Reshaping a nanobody against a Weissella capsid protein

An arginine projects from a helix of the Weissella capsid protein, offering a positive charge beside a stretch of largely hydrophobic surface. This protein is the target, and the binder is a nanobody. Every structure and binding outcome here comes from computation, with nothing measured.

Target sequence: MPVTVNVDGLTSRFSKPNIAKARYASANQAMLNMNKYVPYSGENSNQDHLRDTGHVASDGQSVTWTTAYAHSIFLGLVGGKYPIQNYTTPGTSKRWDLRMTGNRQDMLEVTNAFKKTLMKG

Starting nanobody: QVQLAETGGGLVQPGGARTLSCAASESIFSINIMGWYRQAPGKPRELVAEISRDGITNYGDSLKGRFTISRDNAANTVNLQMNNLAPEDTALYYCNAFVVIGFFPIDYWGQGTQVTVSS

Backbone model:
């Protein structure tokens, strides 16, 4: 059976401003934690700024990278078709979302950012 | 809820090998991290090996390349190959599944399977 997160103790989540702040804080932490996996092989001459284009949506529900090639690199492809063989920046890869969700410390930091912000309100 | 079932434990001679298997009630690709922990009597539970959804592995410090974790997609299992076993490897071995649901991290544990390395 799927695990359902019970939020009865947080039942006003859509009616409280602190829940919106907590969503944004956790999304921002997620962006930071994903960015270490996002390729940045843009030495000065290449101007590869993929990592620098990360942006948290104003509603805190998504993170977006906006370069023309972002989707291809995210899938691990050159030209949308051919597998990337080498990532020049150590520790980076395709599917940086899965790199984060598969890392215990990364995910604990994201969930703690939500909880810490929620407890302030 | 994720249910985990370990198999493969038992008695083994020093220097021997053994494979542990953990079957999950959910697709192993819906679980953030699966892994193996062990606990010997009087000692804290310690990480043996873990593998993420995208195949990244992490091993406990004391294992020195003797153990390998892998996935079997067809069987929906996570397996631990243990080589060159020594009496210090005697422990109850637990399968673990780490899942984040909403904003809550949750660990699920199997019942454990005993591995005993005889003198």
């Amino acid at each position: 059976m799927p695990v359902t997160v019970n939020v009865d103790g947080l039942t006003s989540r859509f009616s409280k401003p602190n829940i919106a702040k907590a969503r944004y804080a956790s999304a921002n932490q997620a962006m930071l934690n994903m960015n270490k996996y996002v390729p940045y092989s843009g030495e000065n001459s290449n101007q590869d700024h993929l990592r620098d284009t990360g942006h948290v949506a104003s509603d805190g529900q998504s993170v977006t990278w906006t370069t023309a090639y972002a989707h291809s690199i995210f899938l691990g492809l050159v030209g949308g078709k051919y597998p990337i063989q080498n990532y020049t920046t150590p520790g980076t890869s395709k599917r940086w979302d899965l790199r984060m969700t598969g890392n215990r410390q990364d995910m604990l930091e994201v969930t703690n950012a939500f909880k810490k912000t929620l407890m302030k309100g | 809820q994720v249910q985990l079932a370990e198999t493969g434990g038992g008695l083994v001679q020093p220097g021997g090998a053994r494979t542990l298997s953990c079957a999950a009630s959910e697709s192993i690709f819906s679980i953030n991290i699966m892994g193996w922990y062990r606990q010997a009597p009087g000692k804290p539970r310690e990480l043996v090996a873990e593998i993420s959804r995208d195949g990244i592995t992490n091993y406990g410090d004391s294992l020195k390349g003797r153990f390998t974790i892998s996935r079997d997609n067809a069987a929906n299992t996570v397996n631990l190959q243990m080589n060159n076993l020594a009496p210090e490897d005697t422990a109850l071995y637990y399968c673990n599944a780490f899942v984040v649901i909403g904003f809550f991290p949750i660990d699920y544990w199997g019942q454990g399977t005993q591995v005993t390395v005889s003198s």

Numbering runs sequentially along each chain and follows no antibody scheme. At the start, target Arg104 forms a salt bridge with binder Asp107 and hydrogen bonds with binder Tyr37 and Asn96. The nanobody's CDR3 loop lies against target Met107, Leu108, Thr111 and Phe114, while CDR1 and CDR2 meet the surface around target Leu98, Thr101 and Gly102. Each variant makes substitutions in the best nanobody so far, called the working design.

The first variant combines Asn32Gln, Arg53Gln, Ile101Met and Tyr108Ser, and predicted binding weakens. Binder Asn32 in CDR1 had hydrogen bonded to the backbone of target Thr101, while the other positions had little or no contact. The variant cannot be placed reliably on the target, so no single substitution can be blamed.

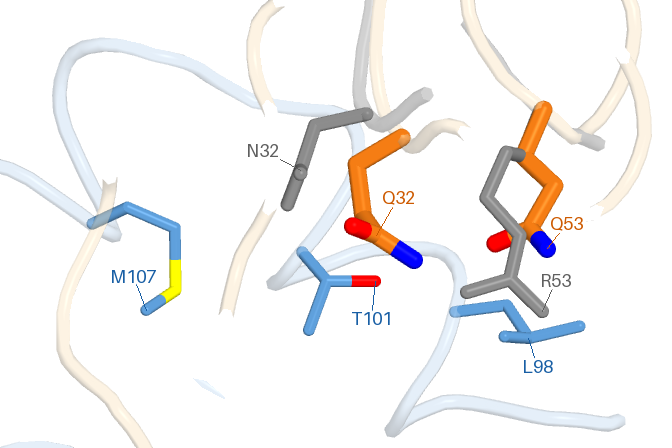
Asn32Gln and Arg53Gln near target Leu98 and Thr101, with old side chains gray, new ones orange and target residues blue. Each close-up shows one of several predicted models, with close polar atoms joined by dashes; some don't hold up in repeat predictions, and the text doesn't count them.

Together, Ser52Leu, Ile101Gln, Phe104Trp and Pro105Val compromise predicted affinity. Binder Ser52 had rested against target Gly102, and binder Pro105 against target Leu108 and Thr111. Crowding or a change in loop shape could be responsible, but there is no dependable model of the new complex to check.

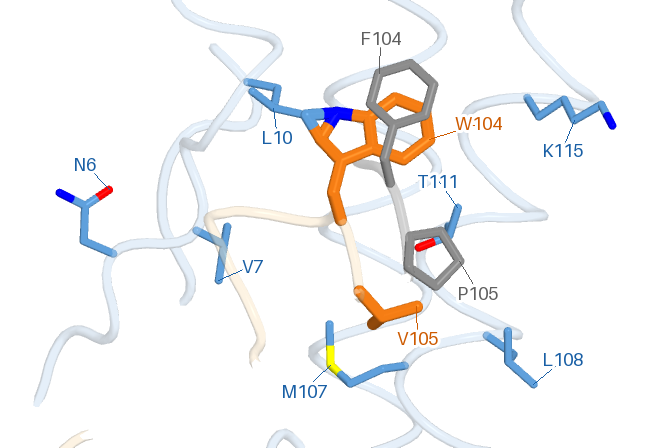
Phe104Trp and Pro105Val near target Leu10, Leu108 and Thr111.

The Arg53Pro variant is expected to bind about as well as the working design. This CDR2 arginine only grazes target Leu98 and Thr101, and proline makes no lasting contact, so there was probably little to lose. The arginine stays.

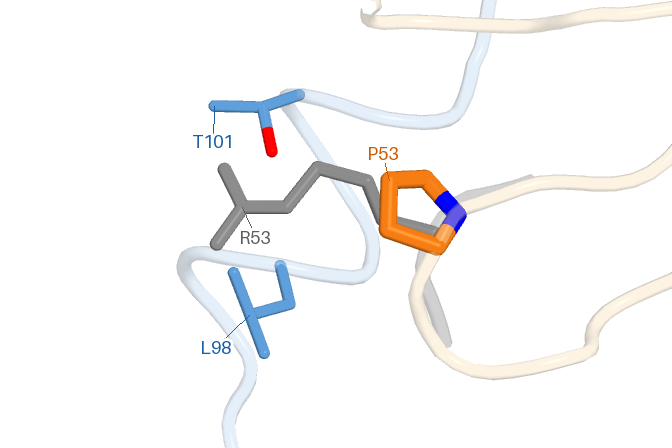
Arg53Pro beside target Leu98 and Thr101.

With Phe103Pro in CDR3, predicted binding improves. Both side chains lie against target Phe114, but the nanobody settles into a different position. Proline restricts the backbone, so the gain may come from a loop shape that better suits the target helix. Pro103 enters the working design.

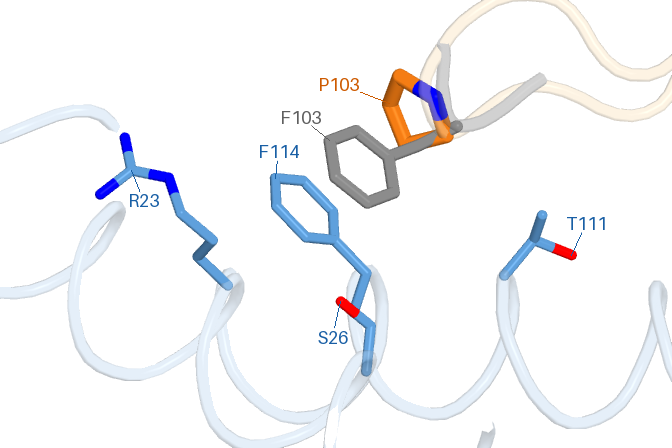
Phe103Pro with target Arg23, Ser26, Thr111 and Phe114.

The Pro105Asn substitution severely compromises predicted affinity. Asparagine keeps proline's contacts with target Leu108 and Thr111 and adds a hydrogen bond to the threonine. Elsewhere, binder Glu50 gains a salt bridge to target Arg104, while binder Phe98 leaves target Leu108. The new polar contacts apparently cannot repay the cost of putting an amide against this hydrophobic surface.

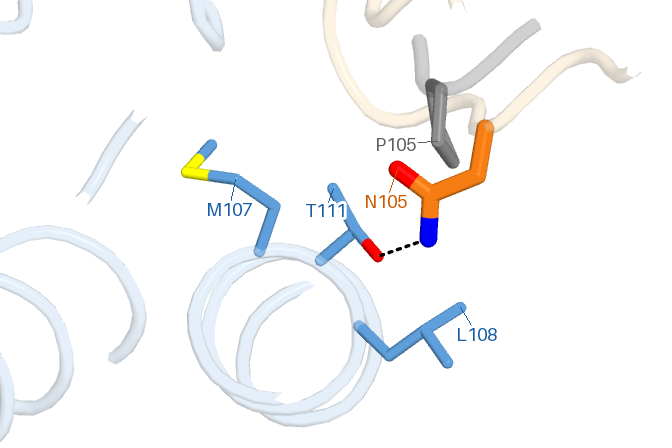
Pro105Asn beside target Met107, Leu108 and Thr111.

The Pro105Phe variant is expected to bind more tightly than the working design. Where proline met target Leu108 and Thr111, phenylalanine covers target Met107 and Leu108, plausibly burying more nonpolar surface. The nanobody shifts: its Glu50 pairs with target Arg104, and its Asn32 hydrogen bonds to the side chain of target Thr101 instead of the backbone, although some packing on target Leu98 and Asn103 is lost. Phe105 is carried forward.

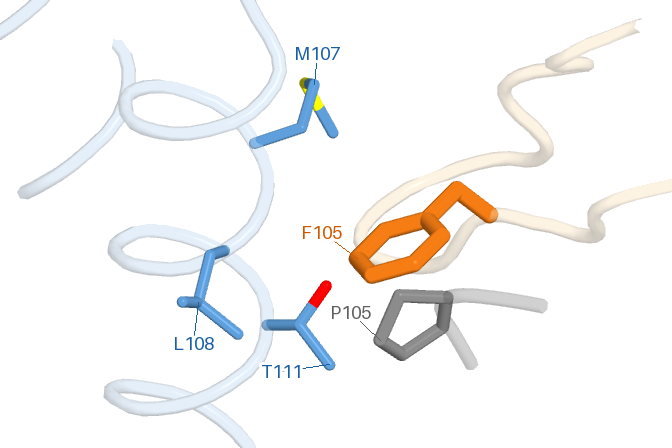
Pro105Phe beside target Met107, Leu108 and Thr111.

For Phe29Ser, Ile33Val, Ser52Thr and Pro103Phe together, the prediction is weaker binding. Binder position 29 remains out of contact, and positions 33 and 52 still touch target Gly102. The restored phenylalanine reaches target Arg23, Ser26, Ala27 and Val110, but gives up proline's packing against target Phe114 and its backbone-to-backbone hydrogen bond with target Thr111. That agrees with the earlier preference for proline, though the other substitutions may contribute.

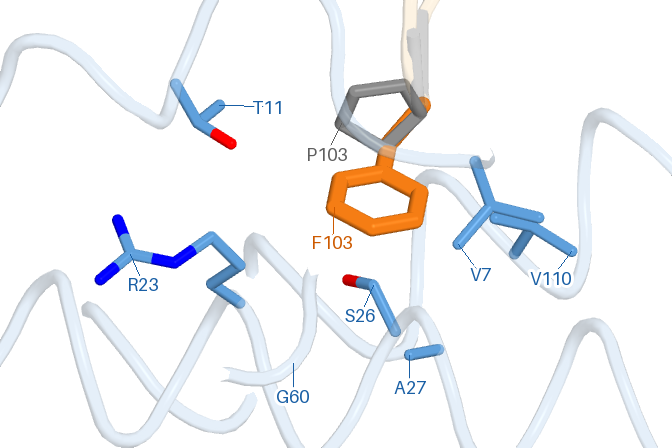
Pro103Phe among target Arg23, Ser26, Ala27 and Val110.

The Phe105Thr substitution sharply lowers computed affinity. Threonine touches target Leu108 and Thr111 but misses target Met107. The nanobody moves, and its Asn32 and Arg53 lose their hold on target Thr101 and Leu98, respectively. A short, partly polar side chain seems unable to replace the broad face of the ring.

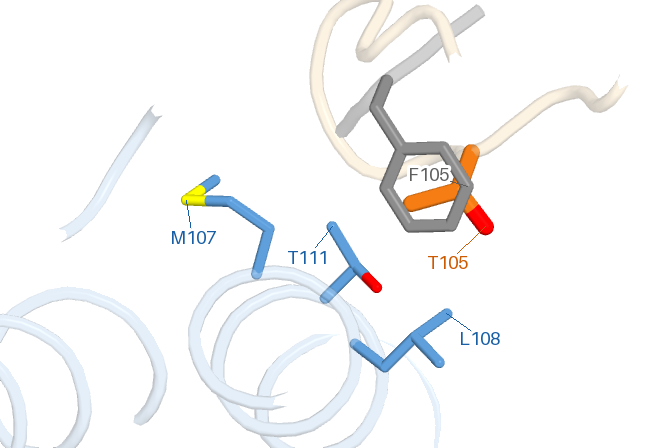
Phe105Thr beside target Met107, Leu108 and Thr111.

The Phe105Ala variant is predicted to bind far less well than the working design. Alanine merely brushes target Leu108 and Thr111, and the nanobody again shifts. Because alanine is nonpolar, this suggests that avoiding polarity is insufficient here: the side chain also needs the size to span target Met107 and Leu108.

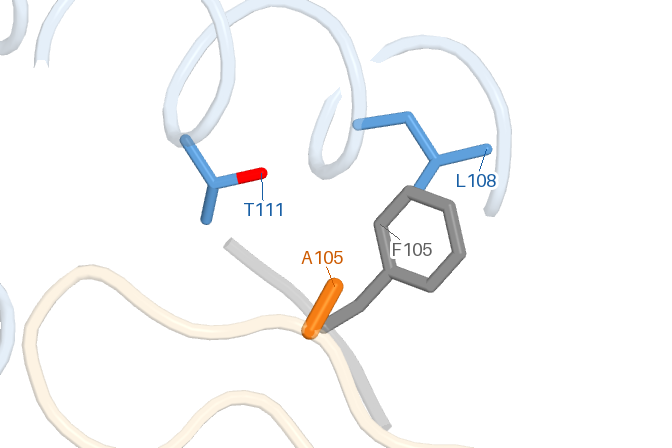
Phe105Ala near target Leu108 and Thr111, with the old binder laid onto the new pose.

With Asp54Glu, Val100Met, Gly102Asn and Phe104Ser, modelled binding is greatly weakened. Binder position 54 loses a salt bridge to target Arg99, and position 100 trades target Thr101 and Met107 for Leu10. Binder Asn102 and Ser104 form hydrogen bonds to target Thr11 and Lys115, but the former phenylalanine's packing against target Thr111 and Phe114 disappears. The repositioned nanobody also loses its Glu50 salt bridge. The losses seem to outweigh the new bonds, though their shares cannot be separated.

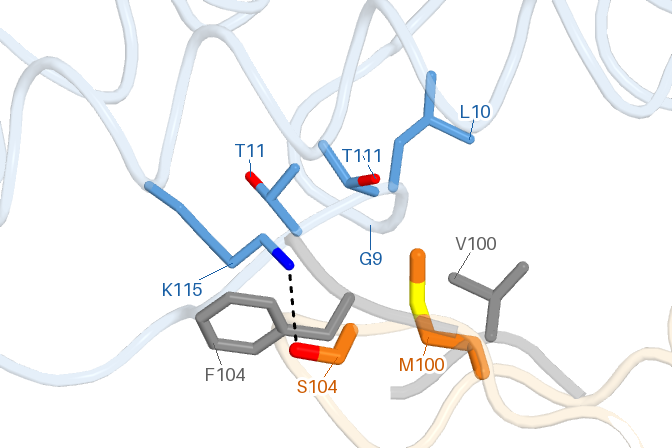
Val100Met and Phe104Ser near target Leu10, Thr111 and Lys115, with the old binder laid onto the new pose.

On its own, Phe104Ile reduces predicted affinity. Isoleucine keeps contact with target Thr111 and picks up target Leu10, but no longer meets target Phe114. Both side chains are hydrophobic, so the difference may lie in the fit of one aromatic ring against another.

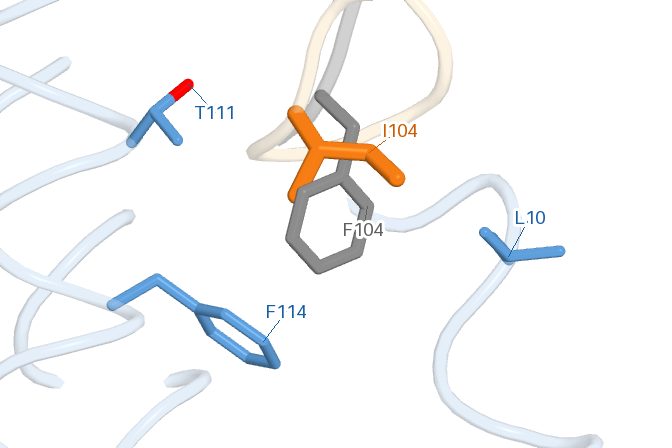
Phe104Ile with target Leu10, Thr111 and Phe114.

The Pro103Glu variant is expected to bind less tightly than the working design. Glutamate retains contact with target Phe114, reaches target Ser26 and hydrogen bonds to target Thr11. However, the backbone-to-backbone bond with target Thr111 is lost, which points to main-chain geometry as proline's likely contribution.

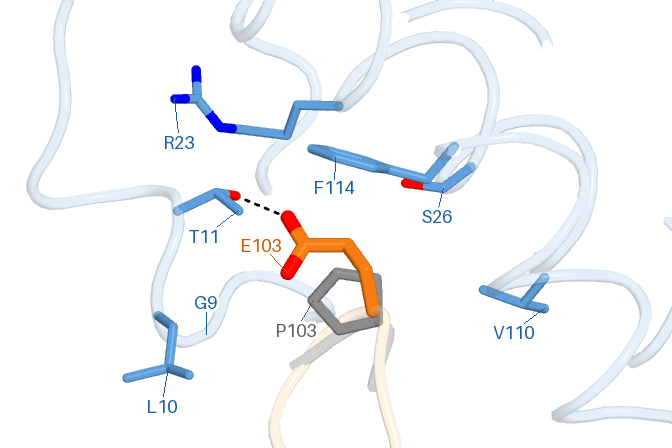
Pro103Glu among target Thr11, Ser26 and Phe114.

With Glu50Arg in CDR2, predicted binding falls steeply. The glutamate had formed a salt bridge with target Arg104, and the variant has no trustworthy placement. Reversing the charge probably turns an attraction into a repulsion between arginines.

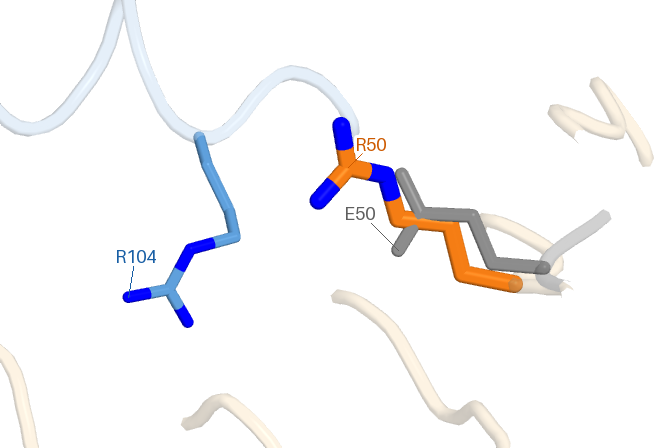
Glu50Arg with target Arg104.

Combining Asp54Gln, Phe98Leu, Phe104Ile and Phe105Tyr greatly reduces computed affinity. Binder Asp54 had paired with target Arg99, and the phenylalanines had covered the target helix from Arg104 to Phe114. The new contacts are uncertain because no reliable arrangement emerges. Phe104Ile was unfavorable alone, but the separate effects of the others, including the added tyrosine hydroxyl, are unknown.

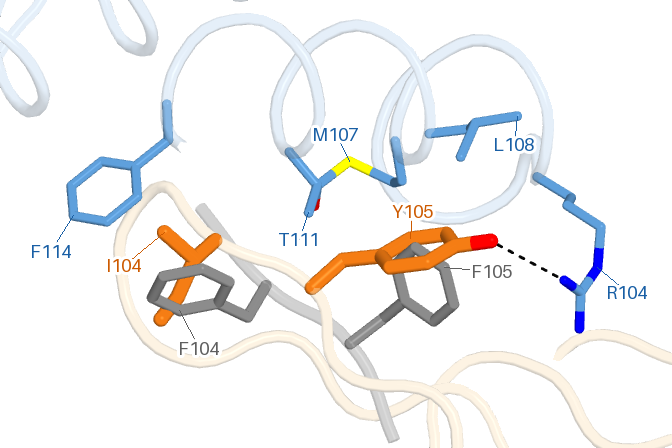
Phe105Tyr and Phe104Ile near target Met107, Leu108, Thr111 and Phe114.

The Pro103Leu variant is modelled as a weaker binder than the working design. Leucine finds target Val7, Ser26, Ala27 and Val110, while losing target Phe114 and the bond between its own backbone and that of target Thr111. Added hydrophobic contact does not appear to compensate for the loop shape that proline supports.

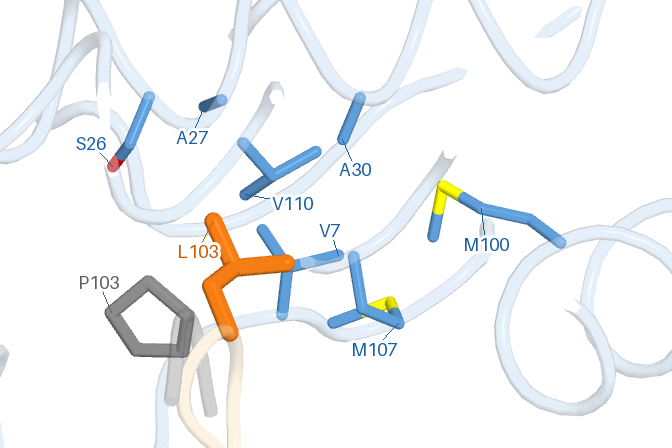
Pro103Leu among target Val7, Ser26, Ala27 and Val110.

For Asp107Tyr in CDR3, the prediction is much weaker binding. The aspartate had made a salt bridge with target Arg104, which neutral, bulky tyrosine cannot reproduce. The variant's position on the target is unresolved, but together with Glu50Arg, the result suggests that this arginine is best met by acidic partners.

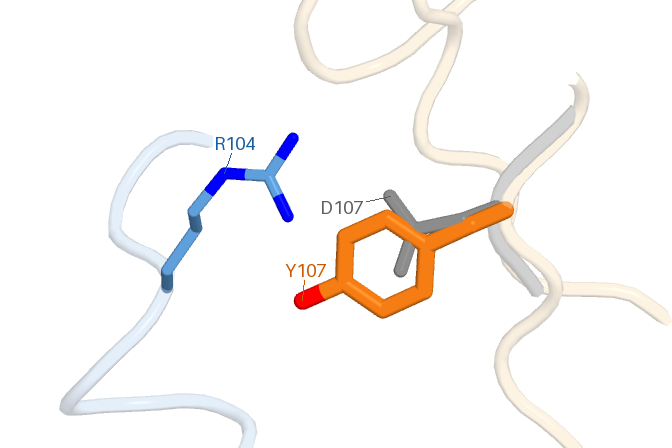
Asp107Tyr near target Arg104, with the variant laid onto the earlier design's pose.

Together, Gly55Asp, Ile56Arg, Asn58Lys and Gly102Tyr boost predicted affinity. Binder Gly102 had scarcely reached target Met107, whereas tyrosine nestles against target Val7, Met100 and Met107, and its backbone hydrogen bonds to that of target Leu10. In CDR2, Asp55 and Lys58 make no persistent contact, and Arg56 lies against target Arg99 despite their like charges. Tyrosine offers the most plausible explanation, but this variant does not isolate it. All four substitutions join the working design.

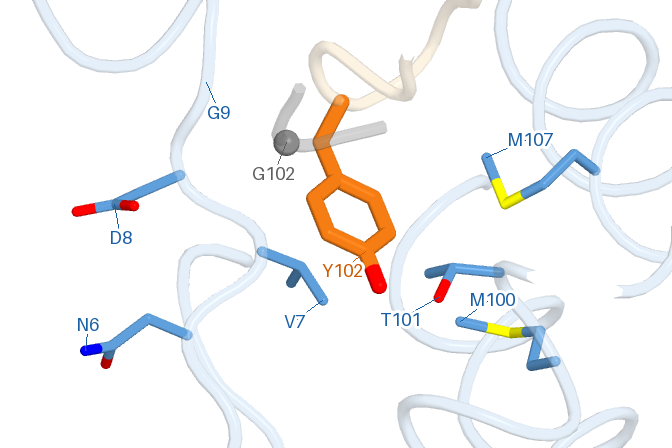
Gly102Tyr among target Val7, Met100 and Met107.

The Pro103Arg variant is expected to bind far more weakly than the working design. Arginine hydrogen bonds to target Ser26 and the backbones of target Arg23 and Gly60, but brings its charge close to that of Arg23. The main-chain pairing with target Thr111 is lost again, and binder Ile101 leaves target Leu10. Repulsion may compound the cost of removing proline.

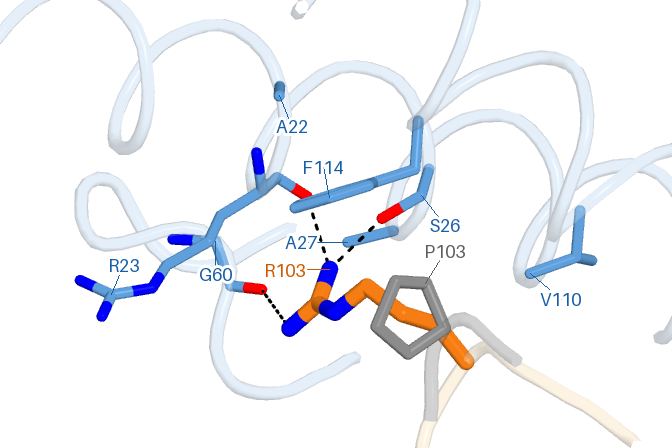
Pro103Arg among target Arg23, Ser26, Gly60 and Phe114.

With Tyr102Asp, predicted binding weakens. Aspartate still touches target Val7, keeps the backbone bond to target Leu10 and adds one to target Gly9, but it loses target Met100 and Met107. This single substitution supports a role for the tyrosine side chain, whose ring probably suits the methionines better than a small charged group does.

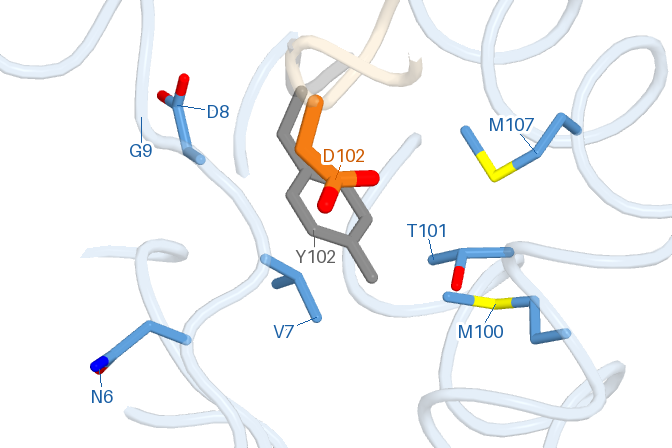
Tyr102Asp among target Val7, Gly9, Met100 and Met107.

The best design overall carries Gly55Asp, Ile56Arg, Asn58Lys, Gly102Tyr, Phe103Pro and Pro105Phe. It is predicted to bind far better than the starting nanobody, and its interface is modelled with confidence.

Final nanobody: QVQLAETGGGLVQPGGARTLSCAASESIFSINIMGWYRQAPGKPRELVAEISRDDRTKYGDSLKGRFTISRDNAANTVNLQMNNLAPEDTALYYCNAFVVIYPFFIDYWGQGTQVTVSS

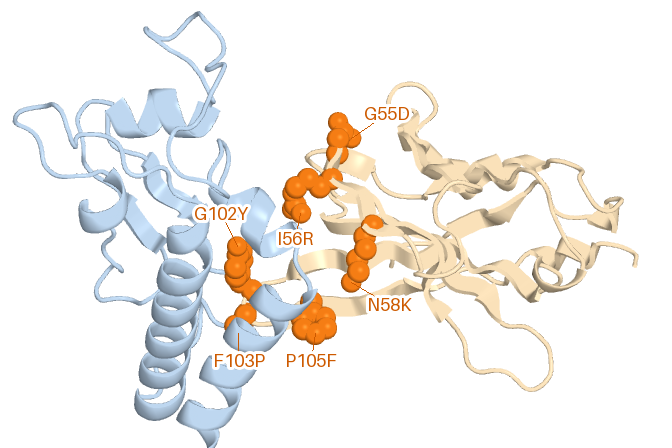
The final complex, with the target pale blue, the binder pale orange and side chains that differ from the start as orange spheres.

The predictions favor a binder whose CDR3 presents aromatic rings around a proline. Binder Tyr102 covers target Val7, Met100 and Met107, binder Phe104 meets target Leu10, Thr111 and Phe114, and binder Phe105 spans target Met107 and Leu108. Among them, Pro103 appears to hold the backbone against target Thr111, and it is preferred to every alternative tried. Binder Phe98 and Val100 extend the packing, although neither was varied alone.

The predictions also favor acidic side chains at binder positions 50 and 107, facing target Arg104. Binder position 53 tolerated proline in the starting design, and the individual value of the substitutions at 55, 56 and 58 is unknown. The changes to avoid are removing those acids, placing small or polar side chains where the aromatic rings sit, and replacing Pro103, especially with arginine. On this surface, new hydrogen bonds repeatedly fail to make up in predicted affinity for lost hydrophobic packing or backbone fit.